Biochemist: The target is a DUF6894 domain-containing protein from Methylobacterium: MPRFFIDLHDGTELVRDKDGYDLPSLEAARSQAVKIMTRIAQGLSDRPGRQDYIAAVRDDAGVVRMRFRVSLDAGPVG

The starting antibody Fv, numbered sequentially along its heavy (H:) and light (L:) chains, is: VH: QVQLVQSGAEVKKPGASVKVSCKASGYNFIIQAFHWVRQAPGQGLEWMGTISNILEKINYAQKFQGRVSMTRDTSTSTVYMELSSLRYEDTAVYYCARLFEQTKGLPYYKRENARDYWGQGTLVTVSS VL: QSVLTQPASVSGSPGQSITISCTGTSSDTRYIDYISWYQQHPGKAPKLMIYEVSKRPSGVSSRFSGSKSGNTASLTISGLQAEDEADYYCFSDADGLPPVFGGGTKLTVL

Computed backbone of the complex, before any changes:
């Protein structure tokens, strides 16, 4: 079973996935990353201002295969 | 501004359990990973485990496997470390920490200076 | 015994340079590939001094430097000062390996 690693950062904080996920394909890794990014997006609704988070999917050779971004820019109009 | 505030000192008898709390503020709690590190009097630092909130992963040092449990409460932005079957040798200061993560092979959106954050430590004394 | 070996103590005089070593004892050389160094004064939490072998966080004096050769990482403190007297730990947190601290080195400034 291939192994993929899903790292997260916001420009100041990094969570490195040191264990990874055993997933059958890159498409399955995409789905896992989307689930993680959905959890992040839900947390954004509890915090004002600009929030950017990036996920990177690495394969077992250490090569980044995909990148995801969730952005929220909430503020007063004017 | 990241802060990690731990629960107060505890005295326990051998065979009991202790649960140390670590409340985080100043950043998005759910996307953080926390380490637990202990230090017996006059001794070195010893890594106990890591809880990654967003990845839903927990890793324990083999030495503590079966005796340690790490949990979280997102509603209070708090992580916990519980150590059971306490022995005299478990007398130590217990730290929670957000340690610097290696950036090897990762794409950079924006670079920040490396930082780690430590709680103030919690003394757990095991005595009869 | 840790998979990272440090001398128990080192000493130096003000103004001198000293080096603290951190040598891997495991056959898995990944333990030494990305080393951090922590300084700890009595009664205080550790402070990050060097990360990724040789990089310094903002606010850490340029007197502190790190390097690696073979299976040994080194922390060098130049222009030794009284406030450098502390315990120093190397730390490894490599992919696929458990995080581990070295046994620590007590630096005495004479």
């Amino acid at each position: 079973m291939p192994r993929f690693f899903i790292d997260l950062h916001d420009g100041t904080e990094l969570v490195r996935d040191k264990d990874g996920y055993d997933l059958p394909s890159l498409e399955a890794a995409r789905s896992q990353a989307v689930k993680i990014m959905t959890r992040i997006a839900q947390g954004l609704s509890d915090r004002p201002g600009r929030q950017d988070y990036i996920a990177a999917v690495r394969d077992d050779a250490g090569v980044v295969r995909m990148r995801f971004r969730v952005s929220l820019d909430a503020g007063p109009v004017g | 501004q990241v802060q990690l505030v731990q629960s107060g000192a505890e005295v326990k008898k051998p065979g009991a359990s202790v649960k140390v709390s670590c409340k985080a503020s100043g950043y998005n709690f759910i996307i953080q990973a926390f380490h637990w590190v202990r230090q017996a009097p006059g001794q070195g630092l010893e890594w106990m485990g890591t809880i990654s909130n967003i990845l839903e992963k927990i890793n324990y040092a083999q030495k503590f496997q079966g005796r340690v449990s790490m949990t979280r409460d997102t509603s209070t932005s708090t992580v916990y470390m519980e150590l059971s079957s306490l022995r005299y040798e478990d007398t130590a200061v217990y730290y929670c920490a957000r340690l610097f993560e290696q950036t090897k092979g990762l794409p950079y959106y924006k670079r920040e200076n490396a930082r780690d954050y430590w709680g103030q430590g919690t003394l757990v004394t095991v005595s009869s | 015994q840790s998979v990272l070996t440090q001398p128990a103590s080192v000493s130096g005089s003000p103004g001198q340079s000293i080096t603290i070593s951190c040598t891997g004892t495991s056959s898995d050389t990944r333990y030494i590939d990305y080393i951090s160094w922590y300084q700890q004064h009595p009664g205080k939490a550790p402070k990050l001094m060097i990360y990724e072998v040789s990089k310094r966080p903002s606010g850490v004096s340029s007197r502190f430097s790190g390097s690696k050769s073979g299976n040994t990482a080194s922390l060098t403190i130049s222009g030794l000062q009284a406030e450098d007297e502390a315990d120093y730990y190397c730390f490894s947190d490599a992919d696929g390996l458990p995080p581990v601290f070295g046994g620590g080195t007590k630096l005495t400034v004479l």

Structural biologist: Every structure and binding effect we discuss is computed, not measured.

Biochemist: Is H:Y109F/L:G96L worth keeping?

Structural biologist: Yes, predicted binding improves, so this becomes the baseline. In CDR-H3, H:Phe109 retains the tyrosine's contact with target His9 and adds Leu14. In CDR-L3, glycine only grazes target Lys18, whereas H-bonding backbone to backbone with it, L:Leu96 also lies against Arg3, Phe5 and Asp19. Both plausibly bury more nonpolar surface, though neither is tested alone. Residues without a prefix are always the target's.

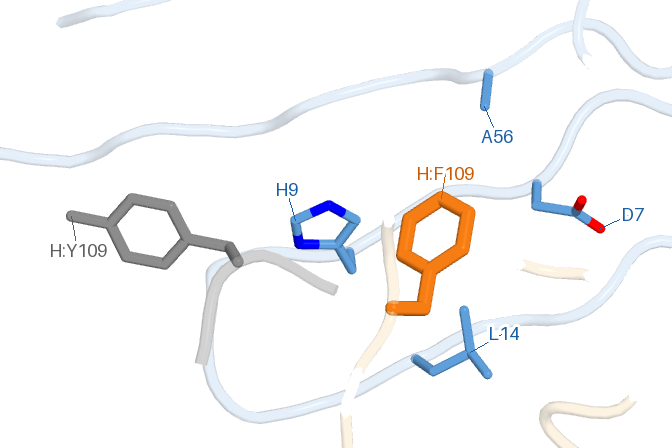
H:Y109F near target Asp7, His9, Leu14 and Ala56, with the old side chain gray, the new one orange and target residues blue. Here and below, any dashes link polar atoms that lie close in one sampled model; the discussion ignores those that don't recur across predictions.

Biochemist: After H:I30F/H:I54V, does the binder attach better?

Structural biologist: No, about as before in the model. In CDR-H1, H:Phe30 trades Gly43 for Arg39 and Ile40. In CDR-H2, the smaller H:Val54 gives up packing against Ile36 and Arg39 but keeps Leu8, Ile40 and its backbone hydrogen bond to Arg39. The changes may offset each other, and the baseline stays.

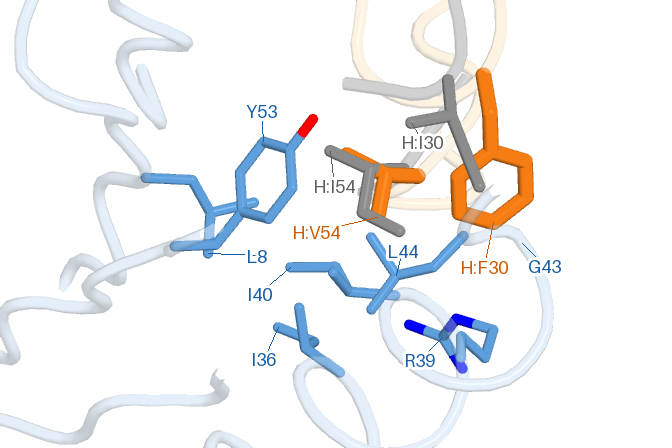
H:I30F/H:I54V beside target Leu8, Ile36, Arg39, Ile40 and Gly43.

Biochemist: Does H:Y27R/H:S52N/H:K57H improve binding, or is it a liability?

Structural biologist: It improves predicted binding and is carried forward. In CDR-H2, H:His57 swaps lysine's salt bridge with Asp17 for a hydrogen bond, loses the bond to Gly20's backbone, and rests against Asp19 as well as Tyr21. Its compact polar ring may suit that acidic loop. H:Asn52 only brushes Val15, as serine does, and H:Arg27 brings a like charge near Arg47, so the contacts don't clearly explain the gain.

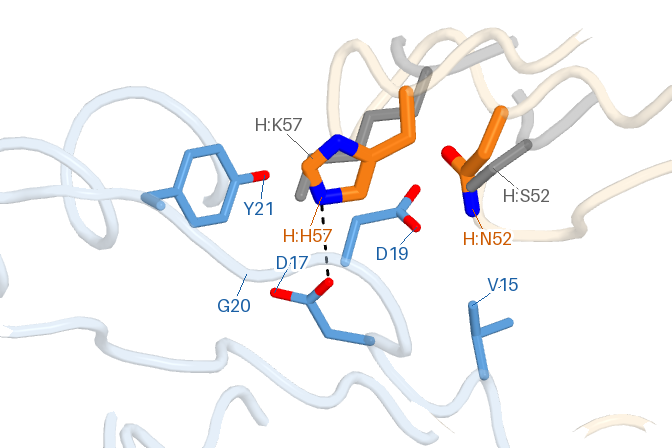
H:S52N/H:K57H near target Val15, Asp17, Asp19, Gly20 and Tyr21.

Biochemist: Where does H:I54P/H:L55I/H:N59L land relative to the baseline?

Structural biologist: Far below it in predicted binding. CDR-H2 loses its hydrogen bonds from the position 54 backbone to Arg39, from the position 55 backbone to Tyr21, and from H:Asn59 to Asp19. H:Ile55 retains only Leu8, and H:Leu59 makes no lasting contact. Proline and a branched neighbor may distort the loop, while leucine's side chain cannot hydrogen-bond.

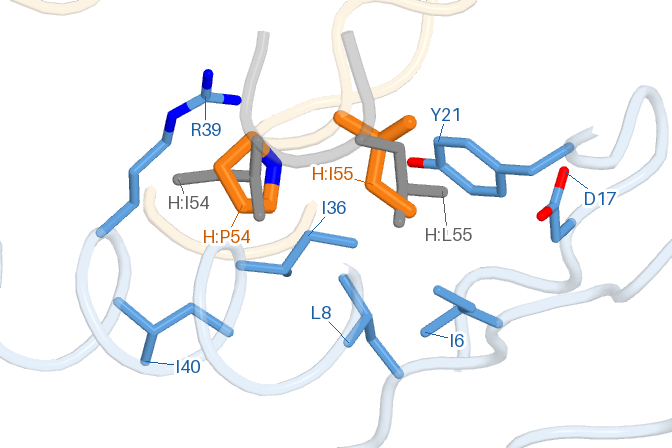
H:I54P/H:L55I among target Leu8, Asp17, Tyr21, Ile36, Arg39 and Ile40.

Biochemist: Would H:A33S/L:D93W be worth adopting?

Structural biologist: Yes, computed binding improves, making this the baseline. L:Trp93 gives up aspartate's salt bridge with Lys18 but still lies against it and gains a backbone hydrogen bond. A broad ring can cover lysine's nonpolar stem. H:Ser33 merely skims Val15, yet its neighbors H:Ile31 and H:Gln32 now engage Asp10, so either replacement could be responsible.

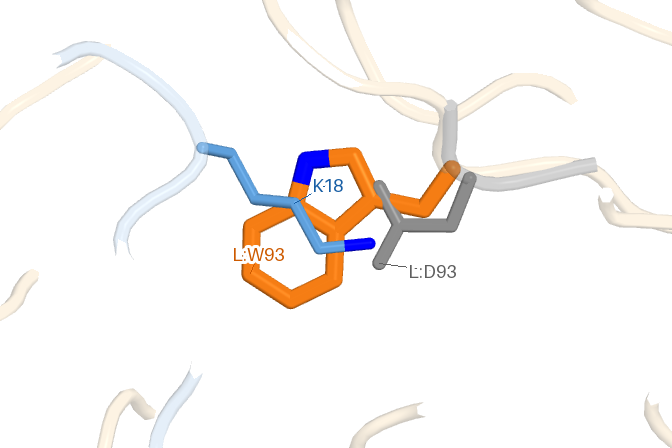
L:D93W beside target Lys18.

Biochemist: Does the binder hold on better with H:I54V/H:L55E/H:G105D?

Structural biologist: No, it is predicted to attach far less well. H:Glu55 forms a salt bridge with Arg39 but loses leucine's contacts with Leu8 and Asp17 and the backbone bond to Tyr21. A carboxylate probably fits poorly between nonpolar and acidic neighbors. H:Val54 keeps its bond to Arg39 and is tolerated in an earlier candidate. H:Asp105 finds no partner, and losing glycine's flexibility could also hurt.

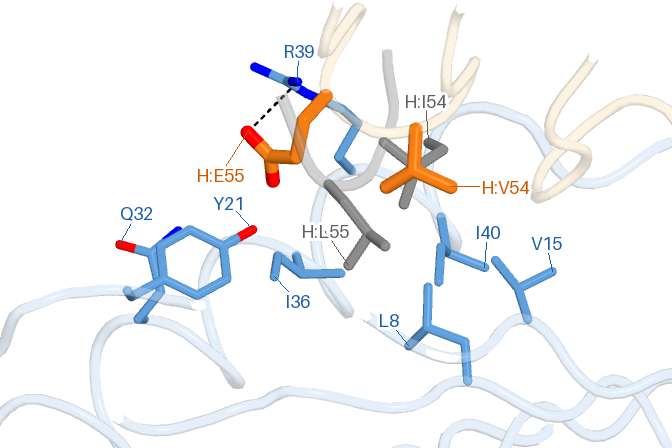
H:I54V/H:L55E near target Leu8, Tyr21, Ile36 and Arg39.

Biochemist: Is H:N52V/H:F109H an improvement or a liability?

Structural biologist: A large predicted liability. H:Phe109 sits against Asp7, His9, Leu14, Ile54 and Ala56, mostly on the target's strands, while the more polar histidine holds none of them. That suggests a preference for nonpolar side chains here. H:Val52 grazes Val15 just as asparagine does, but it could still disturb its loop.

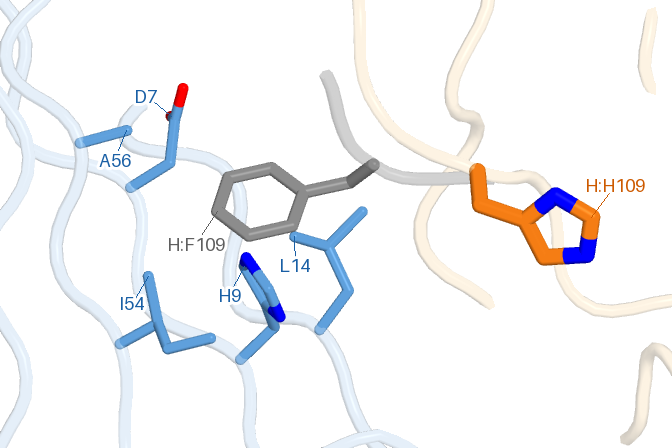
H:F109H by target Asp7, His9, Leu14, Ile54 and Ala56.

Biochemist: How does H:R27K/H:F109I compare with the baseline?

Structural biologist: On par in the predictions, so it isn't adopted. H:Lys27 turns a glancing contact with Thr12 into a hydrogen bond and forms a salt bridge with Glu13. H:Ile109 keeps only His9, so the full aromatic footprint seems dispensable in this combination.

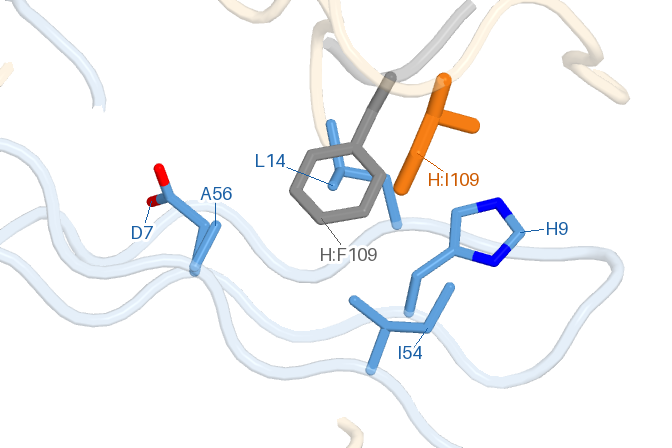
H:F109I by target Asp7, His9, Leu14, Ile54 and Ala56.

Biochemist: Is H:R27K/L:D95F worth keeping?

Structural biologist: Not especially; modelled binding barely changes. H:Lys27 again engages Thr12 and Glu13. L:Phe95 exchanges a salt bridge with Arg16 for packing against Phe5, Arg16 and Lys18, perhaps an even trade.

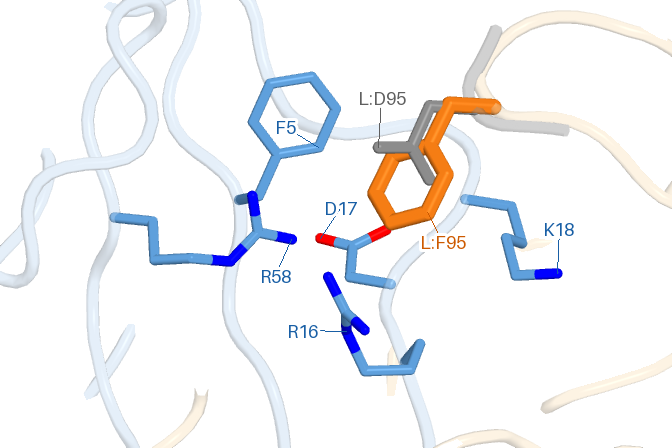
L:D95F near target Phe5, Arg16 and Lys18.

Biochemist: After H:E101Y/H:R111D/H:Y117K, does the binder attach better?

Structural biologist: No, the prediction is about as before. In CDR-H3, H:Tyr101 extends glutamate's contacts with Leu14 and Val15 to Arg16 and Lys18, but drops the hydrogen bond to Arg16's backbone. Added surface may compensate for that bond. The other two replacements only remove faint contacts with Thr12 and Glu13.

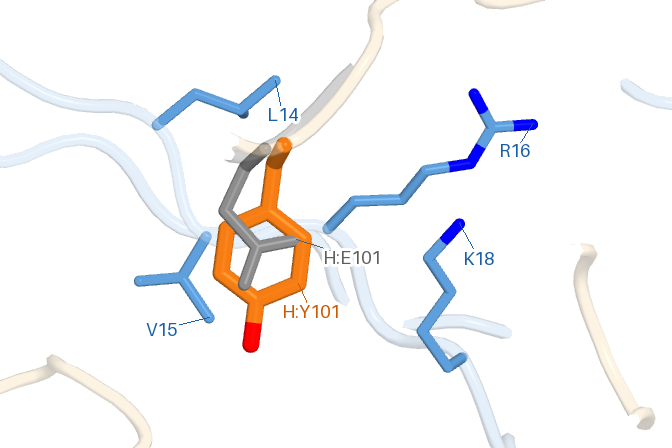
H:E101Y along target Leu14, Val15, Arg16 and Lys18.

Biochemist: Does H:Y108P/H:F109M/L:L96F help or hurt?

Structural biologist: Neither; it is computed to be neutral. H:Pro108 loses tyrosine's hydrogen bond and packing with Arg67, which therefore look nonessential. H:Met109 stays nonpolar and keeps His9 and Leu14. L:Phe96 loses Asp19 but preserves Arg3, Phe5 and the backbone bond with Lys18.

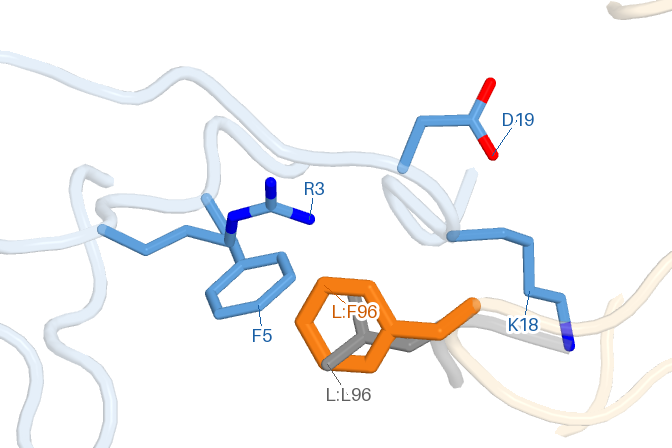
L:L96F near target Arg3, Phe5, Lys18 and Asp19.

Biochemist: Where does L:A94V/L:L96I land?

Structural biologist: Level with the baseline in predicted binding. L:Ile96 reproduces leucine's contacts, and L:Val94, like alanine, hardly reaches Lys18. This patch apparently accepts several nonpolar shapes.

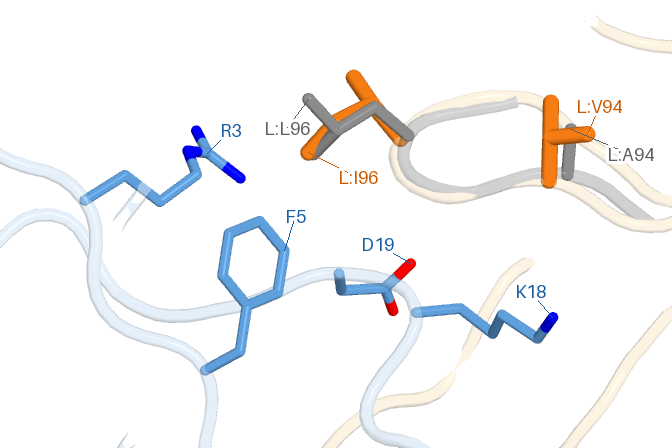
L:A94V/L:L96I near target Arg3, Phe5, Lys18 and Asp19.

Biochemist: Would H:I30L/H:I54D be worth adopting?

Structural biologist: No, predicted binding declines. H:Asp54 keeps the backbone bond to Arg39 but no longer packs against it, and sets a charge beside nonpolar Ile40, which is probably costly. H:Leu30 trades Ile40 for Tyr53, and CDR-H1 lets go of Asp10, so the blame may be shared.

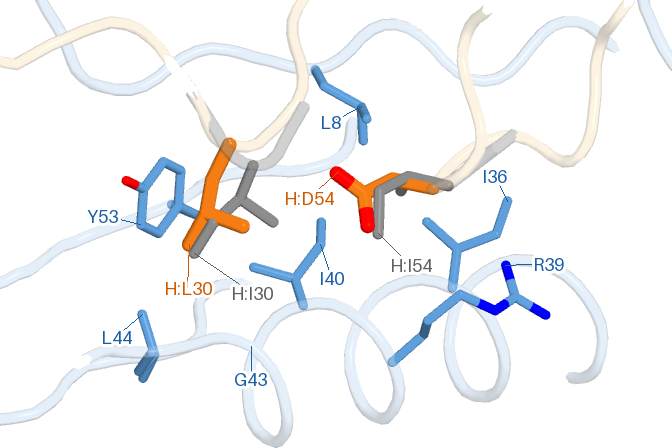
H:I30L/H:I54D beside target Arg39, Ile40, Gly43, Leu44 and Tyr53.

Biochemist: Does the binder attach better with H:H57W/H:L106Q?

Structural biologist: No, less well in the model. H:Trp57 keeps Asp19 but loses Tyr21 and the hydrogen bond to Asp17, perhaps through its bulk. In CDR-H3, H:Leu106 spans Asp7, Leu14, Arg16 and Arg58, whereas glutamine offers only a hydrogen bond to Asp7. Either loss could account for the decline.

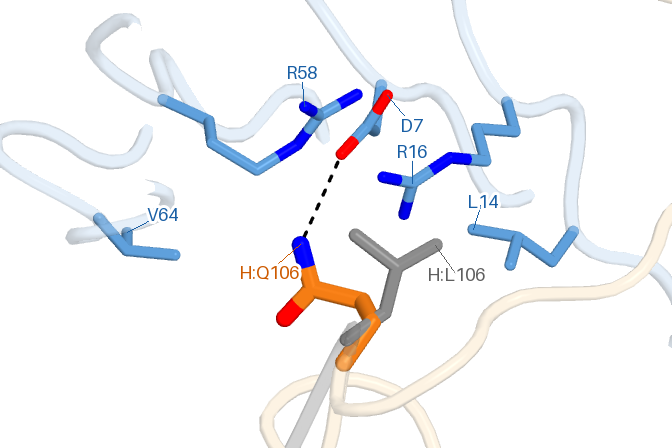
H:L106Q among target Asp7, Leu14, Arg16 and Arg58.

Biochemist: Is H:I30K/H:E101D/H:F109I a gain or a liability?

Structural biologist: Neither, by prediction. H:Lys30 loses Ile40 but keeps Leu44, reaches Tyr53 and hydrogen-bonds to Gly43's backbone. H:Asp101 preserves the bond to Arg16's backbone and adds a salt bridge with Lys18. These may balance H:Ile109, which touches only Leu14.

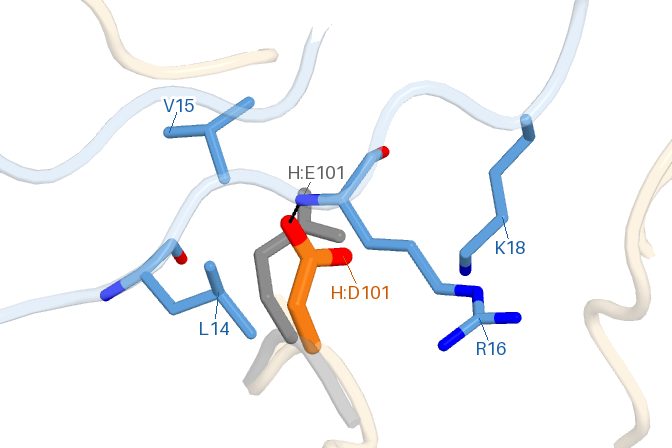
H:E101D along target Leu14, Val15, Arg16 and Lys18.

Biochemist: Which design is best overall?

Structural biologist: The baseline carrying H:Y27R/H:A33S/H:S52N/H:K57H/H:Y109F/L:D93W/L:G96L. It is predicted to bind far better than the start, with a confidently modelled interface.

Its sequence is: VH: QVQLVQSGAEVKKPGASVKVSCKASGRNFIIQSFHWVRQAPGQGLEWMGTINNILEHINYAQKFQGRVSMTRDTSTSTVYMELSSLRYEDTAVYYCARLFEQTKGLPYFKRENARDYWGQGTLVTVSS VL: QSVLTQPASVSGSPGQSITISCTGTSSDTRYIDYISWYQQHPGKAPKLMIYEVSKRPSGVSSRFSGSKSGNTASLTISGLQAEDEADYYCFSWADLLPPVFGGGTKLTVL

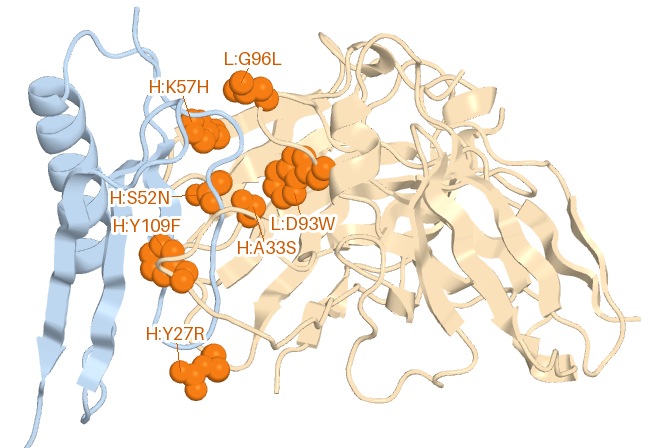
The final complex, with the target pale blue, the binder pale orange and side chains differing from the start as orange spheres.

Biochemist: What does this target want from a binder?

Structural biologist: The predictions favor nonpolar packing secured by backbone hydrogen bonds, although combined replacements make each position's role an inference. H:Ile31, H:Ile54 and H:Leu55 cover the patch around Leu8 and Ile40, with the latter two bonding through their backbones to Arg39 and Tyr21. Compact polar H:His57 and H:Asn59 suit Asp17 and Asp19.

Near Leu14, the models favor H:Leu106 and a nonpolar residue at H:109, where phenylalanine makes the broadest contact. Around Lys18 and Phe5, they favor L:Trp93 and a sizable nonpolar residue at L:96. Positions H:30, H:101 and L:95 appear more permissive.

The predictions argue against acids at H:54 or H:55, proline at H:54, tryptophan at H:57, losing the hydrogen bond at H:59, and glutamine at H:106 or histidine at H:109. A new salt bridge does not reliably make up for lost packing.